Mutations in a nanobody modelled against a Prevotella periplasmic protein

The starting design was a 124-residue nanobody (VHH) that sat against a largely helical face of a periplasmic protein from Prevotella, using all three CDRs and part of its framework. All structures and binding outcomes here came from computer prediction, and none was measured experimentally.

Target sequence, possibly one domain of the protein: MKKIVLTMVALLSMNLAYAGSGIAAPADEAKVYDMSVNYRKLGMCLGLDYDQMDAVEMIHKRFCDDMMEAAAAEKDKQEELLQKAVLRDLRYMRAVLDQRQYRKYQQLLNVTLRNRGLIK

Starting nanobody: QVQLQESGGGLVQAGGSLRLSCATSTHTSKIVIVAWFRQAPGKEREFVAVLLWSEDSADYANSVKNRFTISRDNAKNTVYLQMNSLKPEDTAVYYCAAFSERPSSEGPGSNFNWGQGTQVTVSS

In silico complex, binder last:
């Protein structure tokens, strides 16, 4: 398992580890939409400089808000809102990250979403 | 580096409007994002709005959505924040900030720069 993927998955899993062992709890649907992260550790994982860290935090906080909005929406709208949130987040991240950092970010995001059952 | 200068702040009654300006340096092709933040006394600086330069697309904090509009004027190298339906809780110092790429002659890297701020006061 790649060191970067293992580290970020462990961080995100520890933020949600007390919610389950990778199986989403049926009664806590909104909790799987909580994309909160430790930004210092995310920045270390991606190799961000201080200016990038500020930009990434701003972008990611917006993504977290979008995901919680999706969680609160009607079930038939949630997938659409999730897809829009992810696309917007990646559009801004591509703009502020270099190619290697962006690929790492995409990998971490995809693993997180898959582990939470939000994508296949 | 990109230099940022805010203007357009002032005193306005609730329900009123103001337009803030953020003048950028002459090298706007290096800008990636311009954002507005605000800071009320005793509170942390909070996000207001952001413009993605290459796509001319905008996003907003929920507290200002549908009341504020961020835009730019390419000819003037200026970003605006149009603030309508102002409320006393909008009272703050408003800062523009820009994330930019360094010129290639200076090597790889980035800058996230802040303006000096402009005071907006909304009376009830």
């Amino acid at each position: 398992m790649k060191k970067i993927v293992l580290t970020m998955v462990a961080l995100l899993s520890m933020n949600l580890a007390y919610a389950g062992s990778g199986i989403a709890a049926p009664a806590d649907e909104a909790k799987v939409y909580d994309m909160s992260v430790n930004y210092r550790k995310l920045g270390m994982c991606l190799g961000l400089d201080y200016d990038q860290m500020d930009a990434v935090e701003m972008i990611h906080k917006r993504f977290c808000d979008d995901m919680m909005e999706a969680a609160a929406a009607e079930k038939d709208k949630q997938e659409e809102l999730l897809q829009k949130a992810v696309l917007r987040d990646l559009r801004y991240m591509r703009a502020v990250l270099d190619q290697r950092q962006y690929r790492k970010y995409q990998q971490l995001l995809n693993v997180t979403l898959r582990n939470r059952g939000l994508i296949k | 580096q990109v230099q940022l200068q805010e203007s357009g702040g002032g005193l306005v009654q609730a329900g009123g409007s103001l337009r803030l300006s953020c003048a950028t340096s002459t090298h706007t092709s290096k800008i990636v994002i311009v954002a507005w933040f605000r800071q009320a006394p005793g509170k942390e600086r909070e996000f207001v709005a952001v413009l993605l330069w290459s796509e001319d697309s905008a996003d907003y904090a929920n507290s200002v959505k549908n009341r504020f509009t961020i835009s730019r004027d390419n000819a003037k190298n200026t970003v605006y924040l149009q603030m309508n339906s102002l409320k006393p809780e909008d009272t703050a110092v408003y800062y523009c900030a820009a994330f930019s790429e360094r010129p290639s002659s200076e090597g790889p890297g980035s800058n996230f720069n802040w303006g000096q701020g402009t005071q907006v006061t909304v009376s009830s």

Residues are numbered sequentially along each chain, not by an antibody scheme. In CDR1, V32 lay against target A95, and I33 against target M58, Y92 and V96. Framework F37 and F47 covered target M58 and R62, respectively. In CDR2, V50 and L52 rested on target Y92, while E55 and D59 formed salt bridges with target R91 and R88. In CDR3, F99 and F112 met the surface around target D51. This design was the initial lead.

The first design changed V to I at position 32, and the predicted verdict on binding was strongly unfavorable. V32 had rested on target A95, but with isoleucine the nanobody could not be placed reliably. The extra carbon may have crowded this part of CDR1.

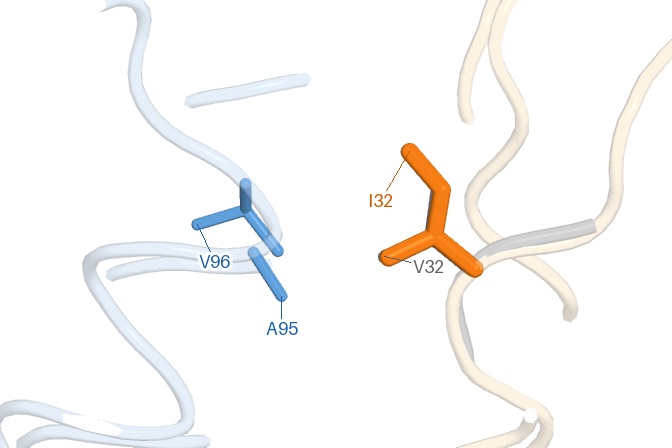
V to I at position 32 near target A95 and V96, with the old side chain in gray, the new in orange and target residues in blue. Only one of the repeated predictions is pictured each time, with dashes for its possible hydrogen bonds; the text counts only contacts that most of the models share.

After V to L at position 32 and E to D at position 55, predicted binding was weaker. L32 still met target A95, but the shorter D55 lost the salt bridge to target R91, plausibly for lack of reach. Binder I33 also left target M58, and binder D59 moved from target Y92 toward R62 and the like-charged D66. Neither mutation could be blamed individually.

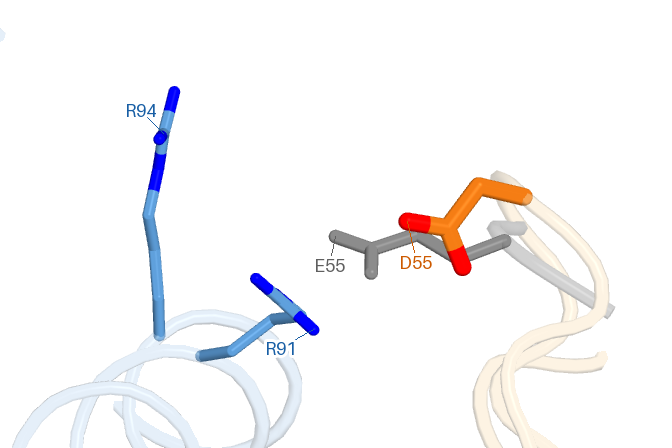
E to D at position 55, with target R91 and R94.

When V to I at position 32 was applied with E to D at position 55, binding was expected to weaken sharply. No dependable arrangement preserved the contacts with target A95 and R91. I32 alone had done the same, so this revealed little about aspartate.

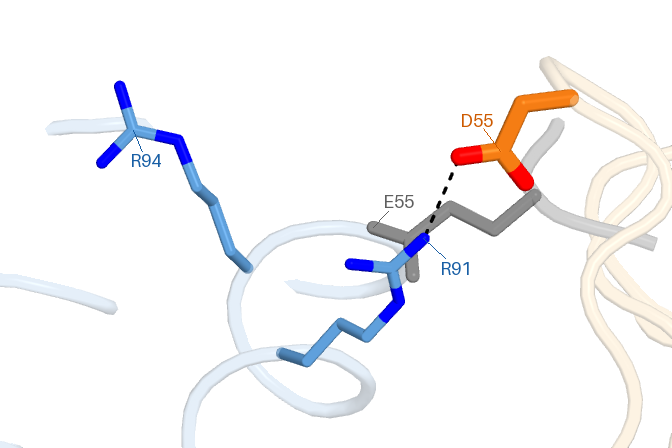
E to D at position 55 beside target R91 and R94.

Changing F to A at position 112 greatly reduced predicted binding. F112 had lain against target D51 and D54, with its backbone hydrogen-bonded to D51. With alanine, the model found no convincing complex, suggesting that the ring helped seat CDR3.

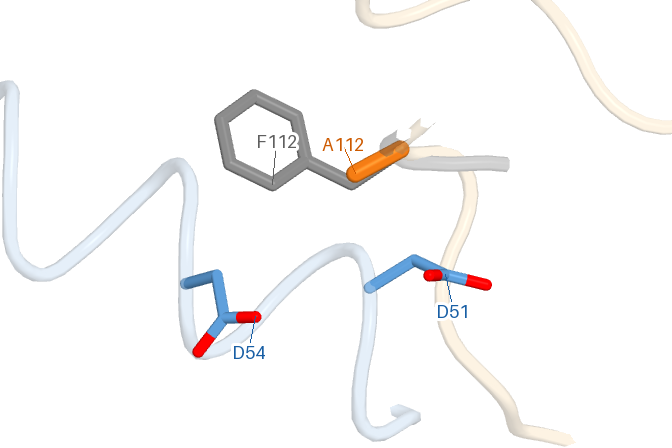
F to A at position 112, overlaid on the earlier pose, with target D51 and D54.

For N to K at position 111, the computed verdict was strongly favorable. Both side chains only grazed target D51, but binder R102 gained a salt bridge to it. Added positive charge probably suited this acidic patch, and the CDR3 loop may have settled differently. This design became the current lead.

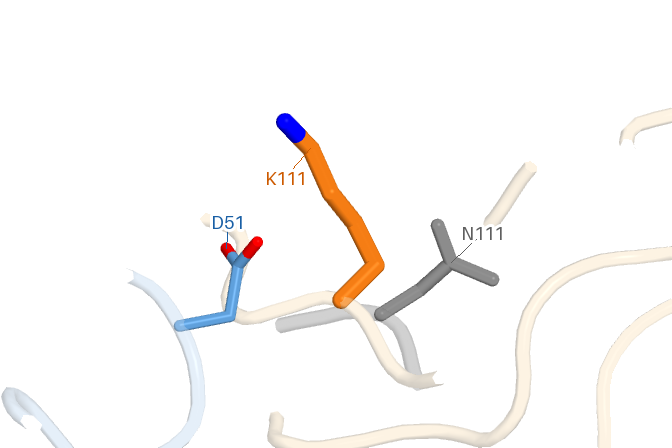
N to K at position 111, with target D51.

Predicted binding after F to Y at position 99 was about the same. Tyrosine kept the ring's contacts with target D51, Q52, A55 and V96 and added a hydrogen bond to the V96 backbone. That bond may only have repaid the cost of taking the hydroxyl out of water. The lead kept F99.

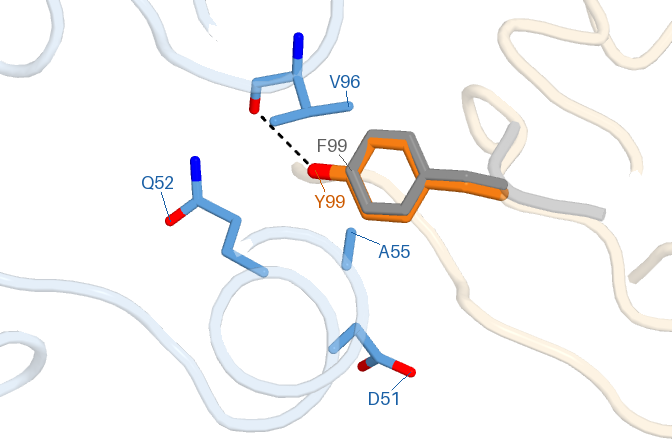
F to Y at position 99 among target D51, Q52, A55 and V96.

With E to Y at position 55 and S to N at position 110, binding was expected to weaken greatly. Uncharged Y55 gave up the salt bridge to target R91 and merely brushed R94, while N110, like the serine, made little contact. The nanobody shifted, separating its I33 from target Y92 and breaking the backbone bond from its F112 to target D51. Losing the charge pair was a plausible cause, but was not isolated.

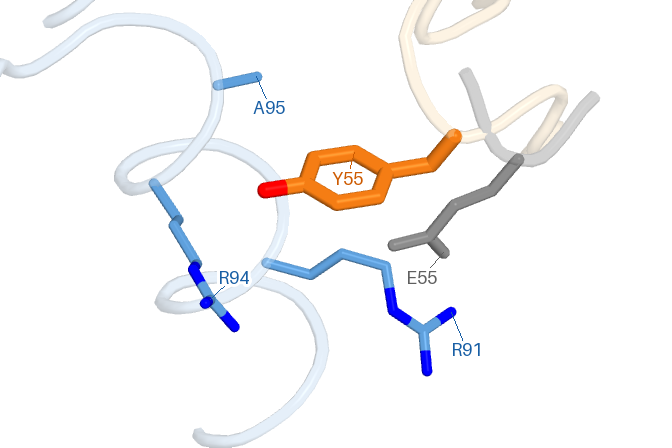
E to Y at position 55, with target R91, R94 and A95.

Changing R to S at position 102 reduced modelled binding relative to the current lead. The arginine's salt bridge to target D51 disappeared, and serine found no lasting partner. Binder K111 moved against D51, apparently without making up the loss.

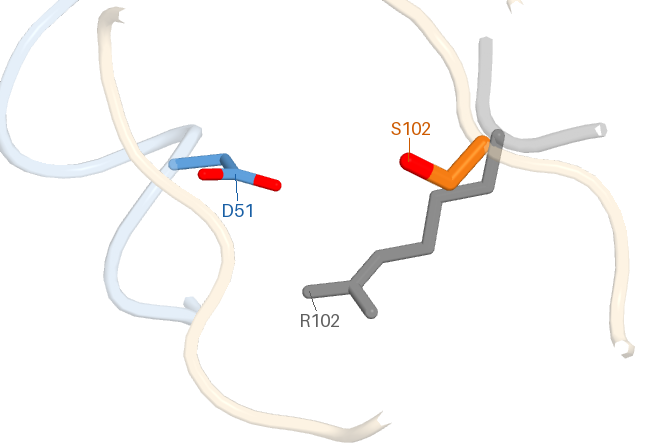
R to S at position 102, with target D51.

For A to T at position 35 with F to H at position 112, the predicted verdict was neutral. T35 pressed on target M58, which alanine had only skimmed. H112 kept the earlier contacts, reached target A55 and M58, and hydrogen-bonded to target D54, as did binder W114. Binder Y60, however, lost its backbone bond to target R62. Gains and losses may have cancelled, and neither mutation was kept.

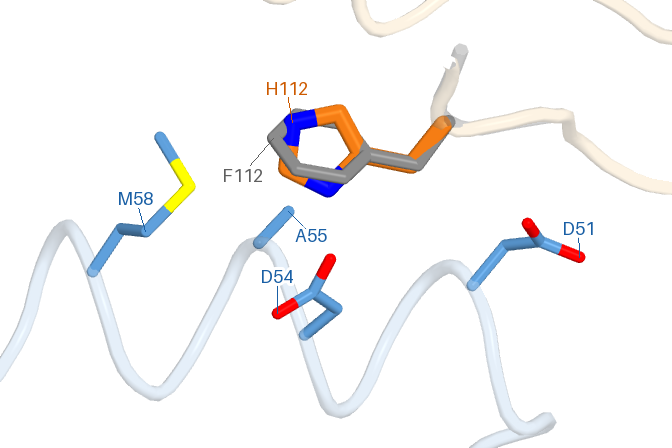
F to H at position 112, with target D51, D54, A55 and M58.

Predicted binding after L to I at position 52 was much weaker. Isoleucine still met target R91 and Y92, and binder S57 gained a hydrogen bond to R91. However, binder I33 lost its packing on Y92, and binder E55 its packing on R91. Branching nearer the backbone may have disturbed these neighbors.

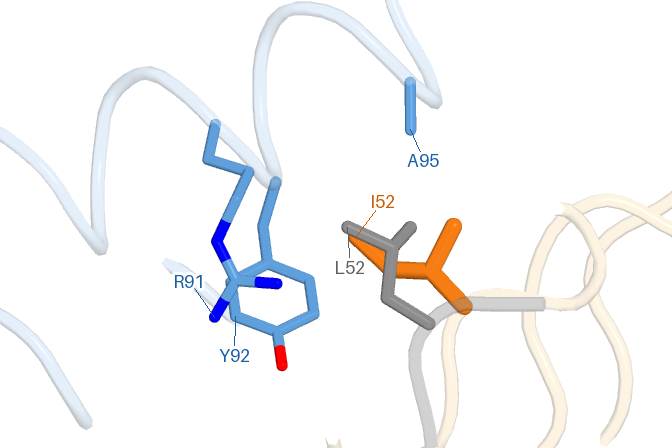
L to I at position 52, with target R91, Y92 and A95.

When S to L at position 57 was applied, binding was expected to strengthen. Serine had hardly reached target R91 and Y92, whereas leucine lay against both and made a backbone hydrogen bond to Y92. Covering the tyrosine ring and the arginine's nonpolar stem probably helped. Binder D59 left Y92 to pair with target R62, near the like-charged D66, and binder K65 paired with target E69. The salt bridge between binder R102 and target D51 was lost. This became the current lead, carrying K111 and L57.

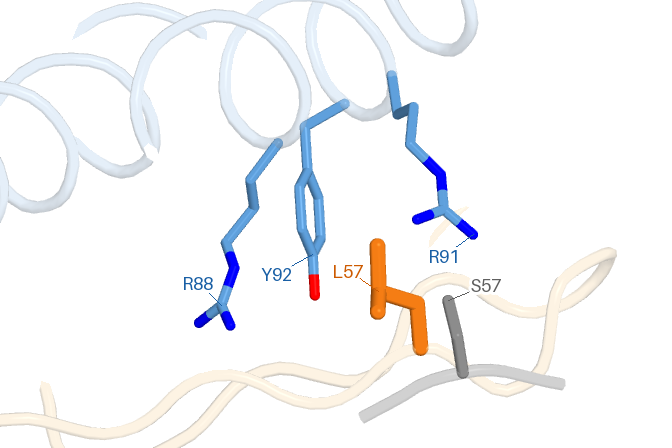
S to L at position 57, with target R88, R91 and Y92.

Changing R to P at position 102 did essentially nothing to predicted binding. In this lead the arginine had no persistent target contact, and proline had none either. R102 thus seemed to matter only while it reached target D51. The lead was unchanged.

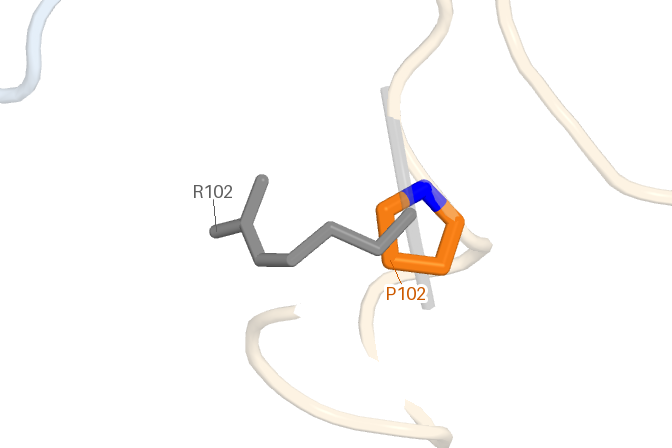
R to P at position 102, with no target residue close enough to draw.

For V to I at position 32 with I to L at position 33, the computed verdict was favorable. I32 kept the contact with target A95, while position 33 moved from target Y92 to M58. Binder D59 regained Y92, and binder N62 lost a hydrogen bond to target E69. I32 had been costly earlier, so L33 may have made room for it, although K111 and L57 were also now present. Both mutations entered the current lead.

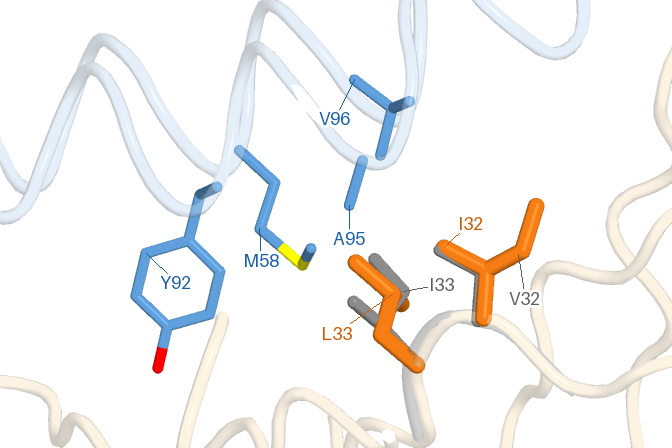
V to I at position 32 and I to L at position 33, with target M58, Y92, A95 and V96.

After F to I at position 99 and F to N at position 112, predicted binding was far weaker. The two rings had together covered target D51, Q52, D54, A55, M58 and V96, and without them the complex could not be modelled with confidence. Smaller side chains probably filled this surface poorly, though their separate effects were unknown.

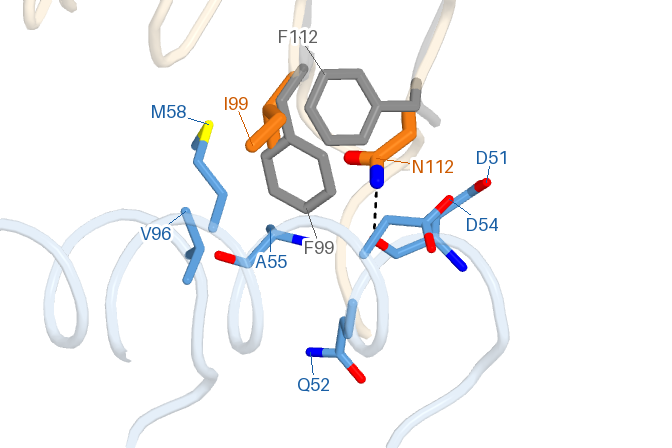
F to I at position 99 and F to N at position 112, with target D51, Q52, D54, A55, M58 and V96.

When L to V at position 52 was applied, binding was expected to weaken sharply. Valine still touched target Y92, but binder A58 lost its backbone hydrogen bond to target R88. That modest change did not fully explain the drop. Like isoleucine, valine branches close to the backbone, which may have suited CDR2 poorly.

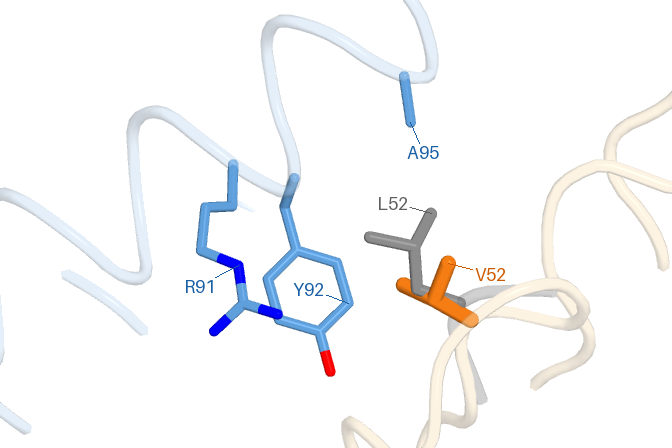
L to V at position 52, with target R91, Y92 and A95.

The best design overall carried V to I at position 32, I to L at position 33, S to L at position 57 and N to K at position 111. Its interface was modelled confidently, and it was predicted to bind far better than the starting design.

Final nanobody: QVQLQESGGGLVQAGGSLRLSCATSTHTSKIILVAWFRQAPGKEREFVAVLLWSEDLADYANSVKNRFTISRDNAKNTVYLQMNSLKPEDTAVYYCAAFSERPSSEGPGSKFNWGQGTQVTVSS

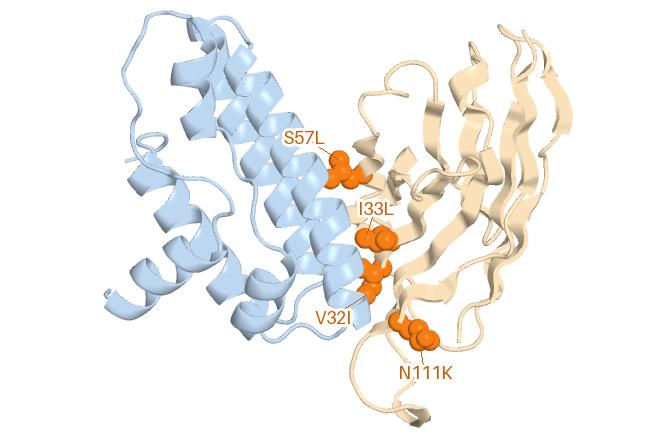
The final complex, with the target in pale blue, the binder in pale orange and side chains that differ from the start as orange spheres.

The predictions favored nonpolar cover over target M58 and Y92, supplied by binder L33, A35, F37, F47, V50, L52 and L57. Leucine was preferred to serine at position 57, and to isoleucine or valine at position 52. Near target D51, they favored rings at binder positions 99 and 112 and lysine at 111. Tyrosine was tolerated at 99, as was histidine at 112 alongside T35.

Around the edges, the favored design paired binder E55 with target R91, binder D59 with target R62, and binder K65 with target E69, although only position 55 was varied, and never alone. The predictions argued against stripping the CDR3 rings, removing an arginine engaged with target D51, or introducing I32 alone into the starting design. Added hydrogen bonds did not by themselves ensure better predicted binding.